Engineer: The target is an ACB domain-containing protein from a viral metagenome.

Target sequence: MSTDINVIFNQAANDASKLVGKVNDDALLQVYGLYKQATVGDNNTEKPSFFNFKASKKWEAWDSLKGMSKLLAQGQYIKVIKDLIAKNNL

Starting minibinder sequence: QRRRRRRREAERVLRRLVRERGFTPRQARIAMRIFRRKARERGLGSASPDVLLKLMYQILNYIEFVLLD

Predicted structure:
Amino acid sequence: MSTDINVIFNQAANDASKLVGKVNDDALLQVYGLYKQATVGDNNTEKPSFFNFKASKKWEAWDSLKGMSKLLAQGQYIKVIKDLIAKNNL
Amino acid sequence: QRRRRRRREAERVLRRLVRERGFTPRQARIAMRIFRRKARERGLGSASPDVLLKLMYQILNYIEFVLLD
């Protein structure tokens, strides 16, 4: 059933909190972009002000995935989370 | 006990930081859940204020980068 990948995705999102304090900002941005692409789809929002550096980086991370299907983004999100957890012995 | 009082003081500080950042109630609940779990797993009952603040800022950074408002 299609709910099986949603369950795995939600579990990965819950496990992502294990990364707190363990990965750099670039990894967090990758995780964020994939999450937004998986849950919302393509970025259709206005780019934030340059003065809001963190918001701009988040926006760019999501925008770079435009065109990726929600299903593919879910799969890649799950893989990236599992890889980061394994790499950091979490 | 002293560990319980220290933990509750730290939770108050985290709640204040979360409010100052304008996080949603859902984001605030997630931040508190992560803090309690990390404190329990790492035995932070006797941790210095600096260690607790560092954890709090790591949680805030995670919320800002990973969770939706």
């Amino acid at each position: 059933m299609s709910t099986d990948i949603n369950v795995i995705f939600n579990q990965a999102a819950n496990d992502a909190s294990k990364l707190v304090g363990k990965v750099n900002d670039d990894a967090l941005l990758q995780v964020y972009g994939l999450y937004k692409q998986a849950t919302v789809g393509d970025n259709n929002t206005e780019k934030p002000s340059f003065f809001n550096f963190k918001a701009s980086k988040k926006w760019e991370a999501w925008d770079s995935l435009k065109g990726m299907s929600k299903l593919l983004a879910q799969g890649q999100y799950i893989k990236v989370i599992k890889d980061l957890i394994a790499k950091n012995n979490l | 006990q002293r560990r319980r009082r220290r933990r509750r003081e730290a939770e108050r500080v985290l709640r204040r930081l979360v409010r100052e950042r304008g996080f949603t109630p859902r984001q605030a609940r997630i931040a508190m859940r992560i803090f309690r779990r990390k404190a329990r797993e790492r035995g932070l009952g006797s941790a210095s204020p600096d260690v607790l603040l560092k954890l709090m800022y790591q949680i805030l950074n995670y919320i800002e980068f990973v969770l939706l408002d």

Analyst: All structures and binding effects here are inferred by computation, not measured.

Engineer: What does mutating the binder's Tyr62 to Met, in helix 3, do?

Analyst: The starting design has no reliable placement on the target, so the tyrosine's partners are unknown. The mutation is predicted to be deleterious. The variant cannot be placed either, leaving no contacts to explain why. Tyr62 stays.

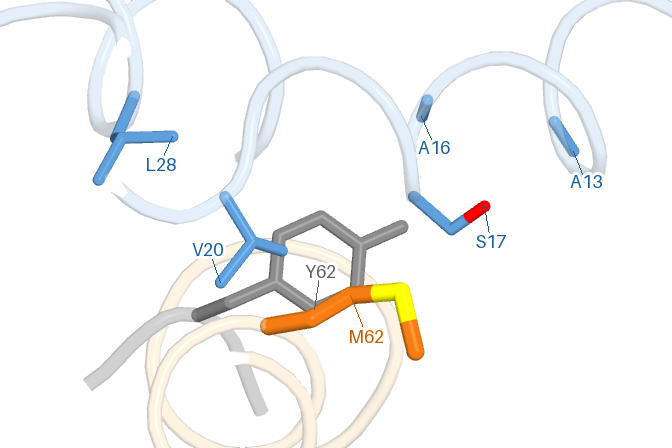
Binder Tyr62 to Met, with the old side chain gray, the new one orange, and target Ala16, Ser17, Val20 and Leu28 blue. Each close-up shows one of several predicted models, with close polar atoms joined by dashes; the text follows the consensus of the predictions, so the two can differ.

Engineer: And Glu64 to Leu, in the same helix?

Analyst: This glutamate's partners are also unknown. Replacing it is predicted to destabilize the complex, so it stays. With the docking still uncertain, no structural reason is apparent.

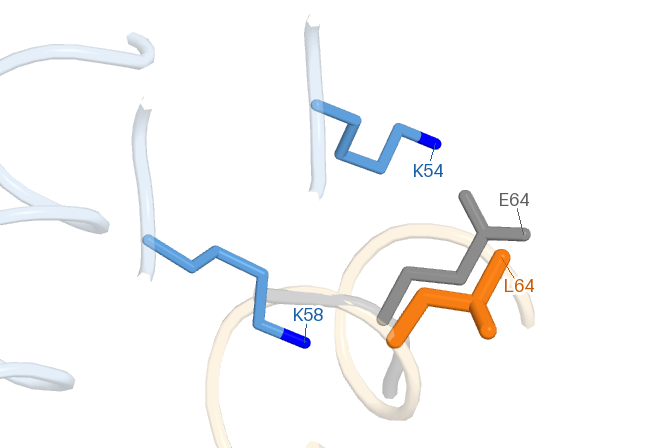
Binder Glu64 to Leu, with target Lys54 and Lys58.

Engineer: What about Lys38 to Val, in helix 2?

Analyst: The lysine likewise has no assignable contacts. The mutation is predicted to be strongly beneficial, making this the best design so far. The binder now adopts a defined position, with Val38 just grazing target Ser17. Such light contact suggests that the gain may come from removing a long, positive side chain near target Lys18.

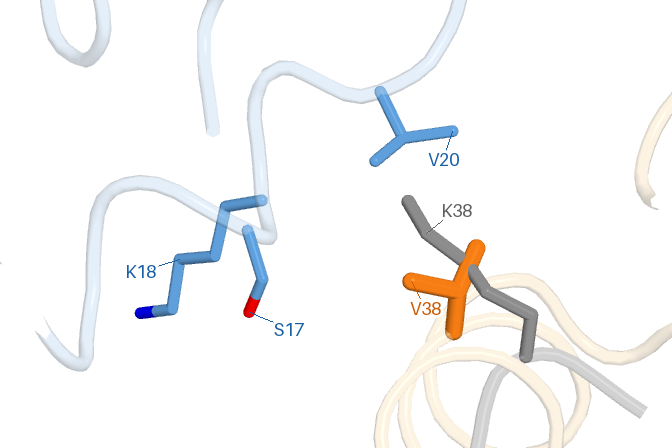
Binder Lys38 to Val, with target Ser17, Lys18 and Val20.

Engineer: With Val38 in place, how does neighboring Arg37 to Ser fare?

Analyst: On the target, the arginine hydrogen-bonds to Ser17 and the Asn14 backbone and forms a salt bridge with Asp15, but lies near positive Lys18. The mutation is predicted to be neutral and is not kept. Serine makes no lasting contact, so relief from repulsion may offset the lost bonds.

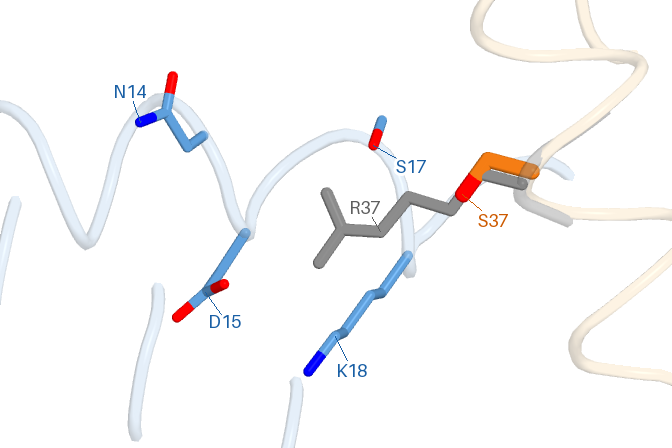
Binder Arg37 to Ser, with target Asn14, Asp15, Ser17 and Lys18.

Engineer: And Arg37 to Lys?

Analyst: Starting from those same arginine contacts, this is predicted to stabilize the complex and is carried forward. Lys37 keeps the hydrogen bonds and adds another to target Asn14. It loses the Asp15 salt bridge but no longer crowds target Lys18, which now pairs with binder Glu41. Lysine plausibly eases the repulsion while preserving bonds that serine gives up.

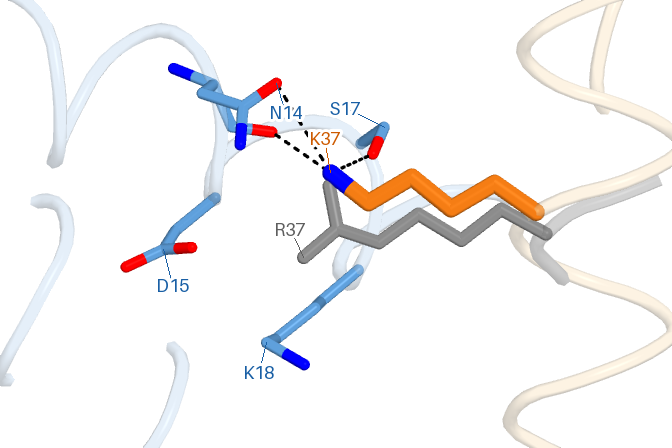
Binder Arg37 to Lys, with target Asn14, Asp15, Ser17 and Lys18.

Engineer: What happens with Arg42 to Tyr, Leu55 to Thr and Leu68 to Val together?

Analyst: Arg42, in helix 2, hydrogen-bonds to the target backbone at Lys18 and Val20 and rests against Lys22 despite their like charges. Leu55, in helix 3, brushes target Val20. Leu68, in the terminal loop, hydrogen-bonds through its backbone to target Lys58. The combination is predicted to be strongly deleterious and is dropped. No dependable binding arrangement remains. Losing arginine's hydrogen bonds could matter, but the three effects cannot be separated.

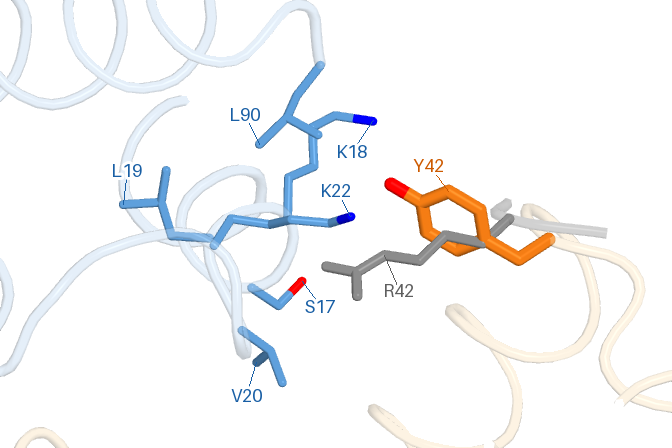
Binder Arg42 to Tyr, overlaid on the earlier design's pose, with target Lys18, Val20 and Lys22.

Engineer: How about Gly45 to Glu, Ile59 to Thr and Phe65 to Ile?

Analyst: Gly45 sits in a loop without a regular target partner. In helix 3, Ile59 lies against target Val20, while Phe65 contacts target Asp25, Leu28, Leu29 and Lys54 and hydrogen-bonds through its backbone to Lys58. The set is predicted to be beneficial, and all three join the best design so far.

Glu45 remains free, Thr59 only skims Val20, and Ile65 keeps phenylalanine's partners. Elsewhere, binder Val38 settles against target Ser17 and Val20 as Ile34 eases away from Ser17. The helices may seat better, though no single mutation can take the credit.

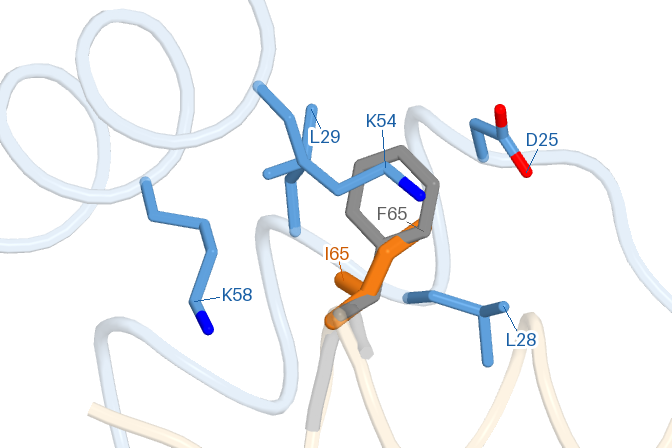
Binder Phe65 to Ile, with target Asp25, Leu28, Leu29, Lys54 and Lys58.

Engineer: What does Tyr62 to Phe do on that background?

Analyst: The tyrosine nestles against target Ala16, Ser17, Val20 and Leu28 and hydrogen-bonds to the Ser17 backbone. The swap is predicted to be neutral, so Tyr62 stays. Phenylalanine keeps the packing without the bond, suggesting that the ring matters more than the hydroxyl on this largely nonpolar patch. That also fits the earlier methionine result.

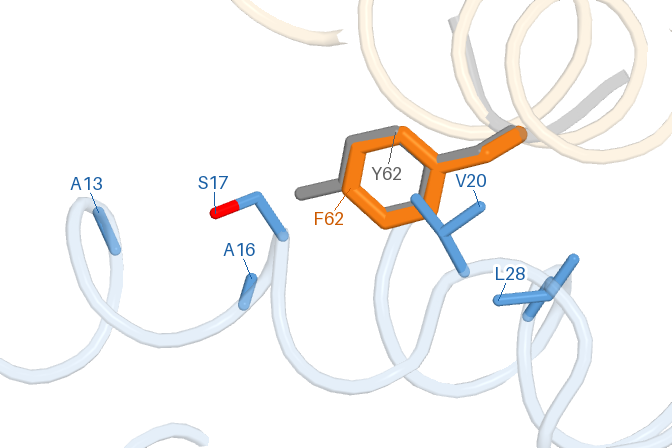
Binder Tyr62 to Phe, with target Ala16, Ser17, Val20 and Leu28.

Engineer: And Ala31 to Gly, in helix 2?

Analyst: Ala31 has no persistent contact with the target. The mutation is predicted to destabilize the complex and is set aside. Glycine has none either, and although binder Glu64 gains packing against target Lys54, the contacts do not explain the loss. Glycine's flexibility may weaken the helix.

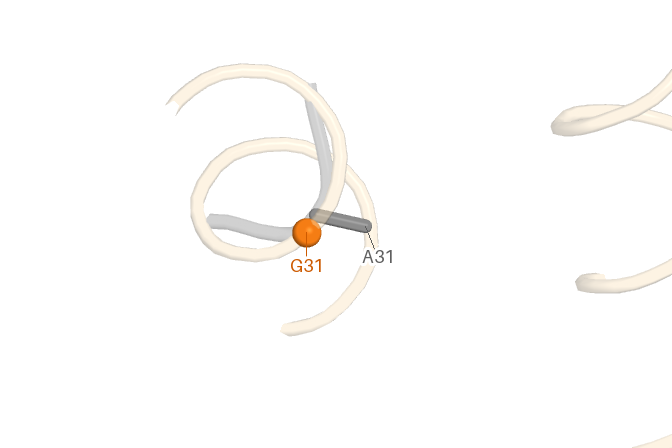
Binder Ala31 to Gly, with no target residue close enough to draw.

Engineer: What about combining Arg42 to Ser, Tyr62 to Lys and Asp69 to Gln?

Analyst: Arg42 bonds to the target backbone, Tyr62 covers the patch around target Val20 and Leu28, and the terminal Asp69 forms a salt bridge with target Lys36. This design is predicted to destabilize the complex severely and is discarded. The binder can no longer be placed with confidence. Putting charge on a nonpolar patch while removing two polar anchors is a likely cause, with each share unknown.

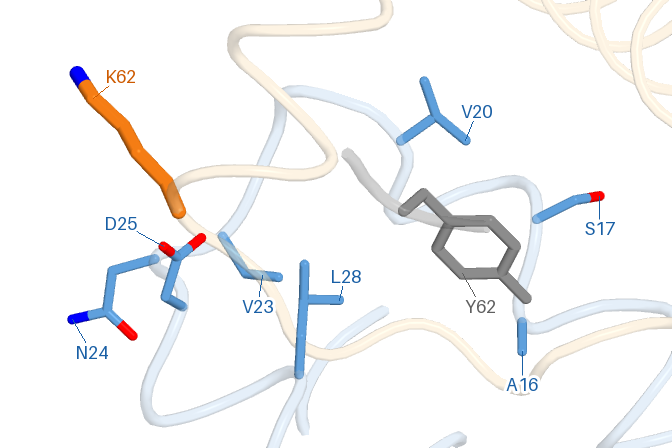
Binder Tyr62 to Lys, overlaid on the earlier design's pose, with target Ala16, Ser17, Val20, Asp25 and Leu28.

Engineer: How do Leu55 to Ser, Glu64 to Phe and Ile65 to Val fare, all in helix 3?

Analyst: Leu55 lightly touches target Val20, Glu64 pairs with target Lys54, and Ile65 sits against the surface around target Leu28 and Leu29. The backbones of Glu64 and Ile65 also bond to target Lys58. Together the mutations are predicted to be highly deleterious, and none is kept. The docking becomes uncertain. Phenylalanine cannot form the salt bridge, and the two smaller residues offer less nonpolar surface; any of these could contribute.

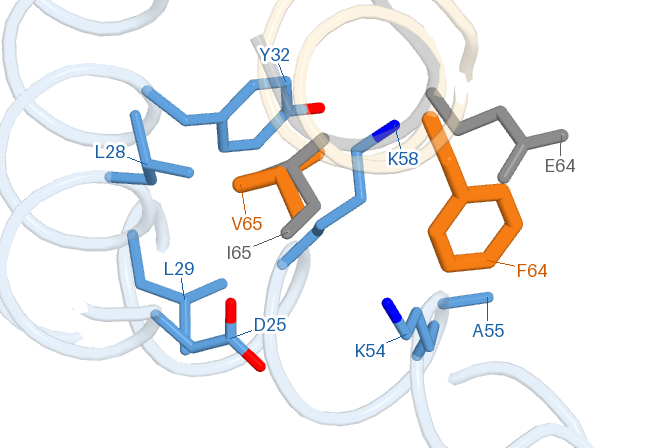
Binder Ile65 to Val and Glu64 to Phe, with target Asp25, Leu28, Leu29, Lys54 and Lys58.

Engineer: What does Asp69 to Leu do alone?

Analyst: The aspartate's partner is target Lys36. Its replacement is predicted to destabilize the complex greatly, so Asp69 stays. Leucine finds no stable partner, binder Ile65 and Leu68 lose their backbone bonds to target Lys58, and binder Glu41 loses its bridge to target Lys18. The acidic side chain appears to pin the binder's tail, supporting contacts beyond its own.

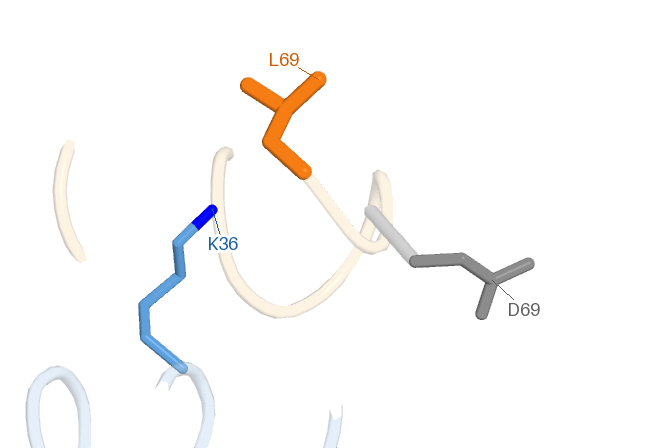
Binder Asp69 to Leu, with the old binder overlaid on the new pose and target Lys36 shown.

Engineer: And Glu20 to Lys, in the binder's helix 1?

Analyst: Glu20 does not consistently reach the target. The charge reversal is predicted to be neutral and is not adopted. Lysine also stays clear, which probably explains the indifference.

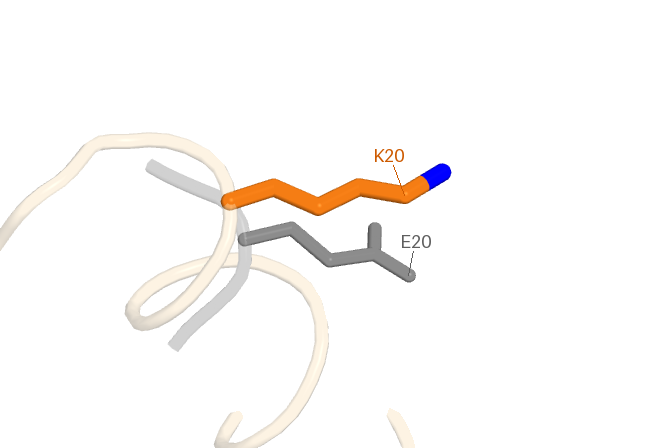
Binder Glu20 to Lys, with no target residue near enough to show.

Engineer: What follows from Tyr62 to Ala, Glu64 to Tyr and Leu68 to Asn?

Analyst: Tyr62 covers the nonpolar patch, Glu64 bridges to target Lys54, and the Glu64 and Leu68 backbones bond to target Lys58. The trio is predicted to be severely deleterious and is left behind. No trustworthy placement emerges. Removing the ring and the salt bridge are plausible causes, though this design isolates neither.

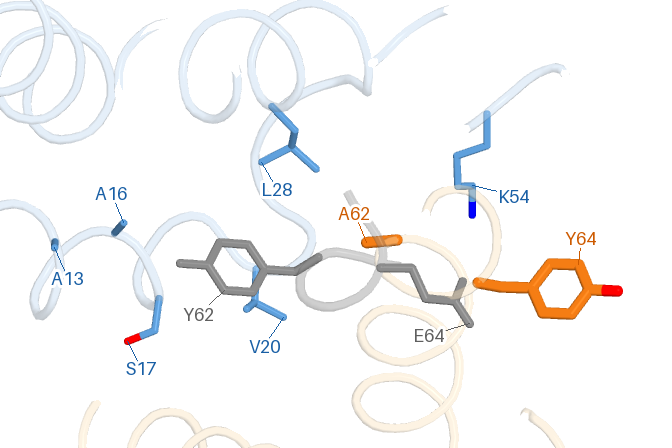
Binder Tyr62 to Ala and Glu64 to Tyr, overlaid on the earlier design's pose, with target Ala16, Ser17, Val20, Leu28 and Lys54.

Engineer: How about Ile34 to Leu, Arg42 to Asp and Tyr62 to Gln?

Analyst: Ile34, in helix 2, grazes target Ser17 and Val20, while Arg42 and Tyr62 hold the target backbone and nonpolar patch as before. These mutations are predicted to destabilize the complex sharply and are not retained.

The binder shifts. Leu34 meets target Ser17, and Asp42 hardly reaches target Lys22. Gln62 touches target Leu28 and hydrogen-bonds to Asp25 and the Gly21 and Val23 backbones. Binder Val66 gains contact with target Val20, but Lys37 loses its bonds to target Ser17 and the Asn14 backbone, and Val38 lifts off Ser17. The new contacts apparently cannot replace the old, though the blame cannot be assigned to one mutation.

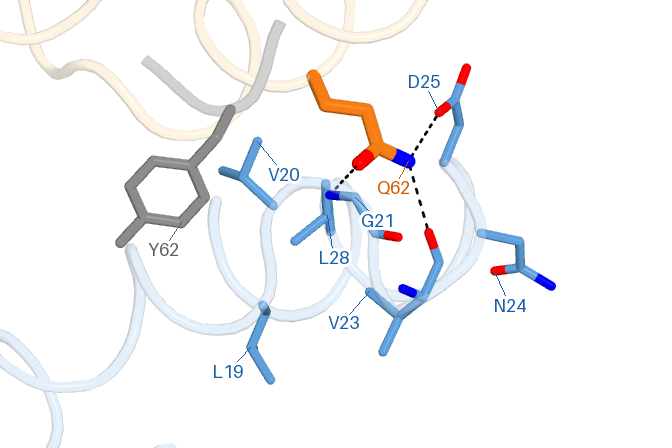
Binder Tyr62 to Gln, with target Gly21, Val23, Asp25 and Leu28.

Engineer: And Glu9 to Asp, in helix 1?

Analyst: Glu9 has no regular target partner. Shortening it is predicted to be neutral, and the glutamate stays. Aspartate keeps the charge and also lacks a partner, so presumably little changes.

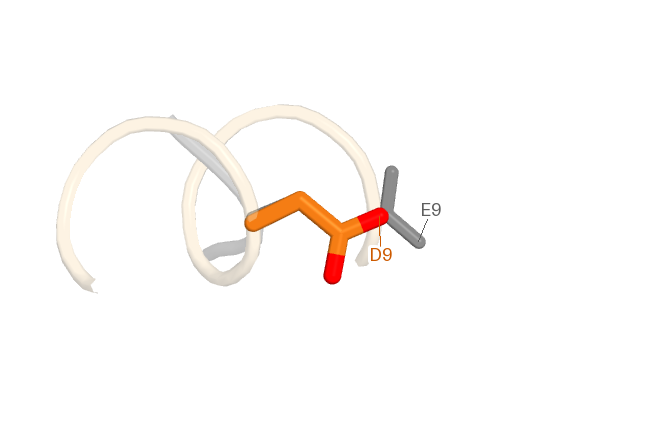
Binder Glu9 to Asp, with no target residue within drawing range.

Engineer: Which design is best overall?

Analyst: The one carrying Arg37 to Lys, Lys38 to Val, Gly45 to Glu, Ile59 to Thr and Phe65 to Ile. It is predicted to form a far more stable complex than the starting design, with a confidently modelled interface.

Final sequence: QRRRRRRREAERVLRRLVRERGFTPRQARIAMRIFRKVARERGLESASPDVLLKLMYQTLNYIEIVLLD

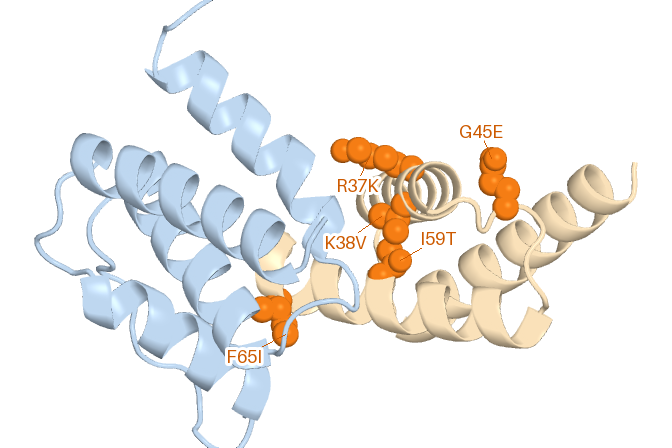
The whole final complex, with the target pale blue, the binder pale orange and side chains that differ from the start as orange spheres.

Engineer: What does this target want from a binder?

Analyst: The predictions favor an interface built from helices 2 and 3 and the tail. In helix 2, they favor a small nonpolar valine at 38 against target Ser17 and Val20, and lysine at 37 bonding to target Asn14 and Ser17. An acid at 41 pairs with target Lys18, and arginine at 42 reaches the target backbone.

In helix 3, they favor an aromatic ring at 62 and nonpolar side chains at 65 and 66 around target Leu28. Alongside, binder Gln58 meets target Gly21, and Asn61 bonds to target Asp25. Acids at 64 and 69 complement target Lys54 and Lys36, while the nearby binder backbone engages Lys58.

The predictions disfavor lysine at 38, methionine at 62, glycine at 31, and leucine in place of the acid at 64 or 69. Replacing Arg42, or putting a small or polar nonaromatic residue at 62, also looks risky, though that evidence comes only from combined mutations.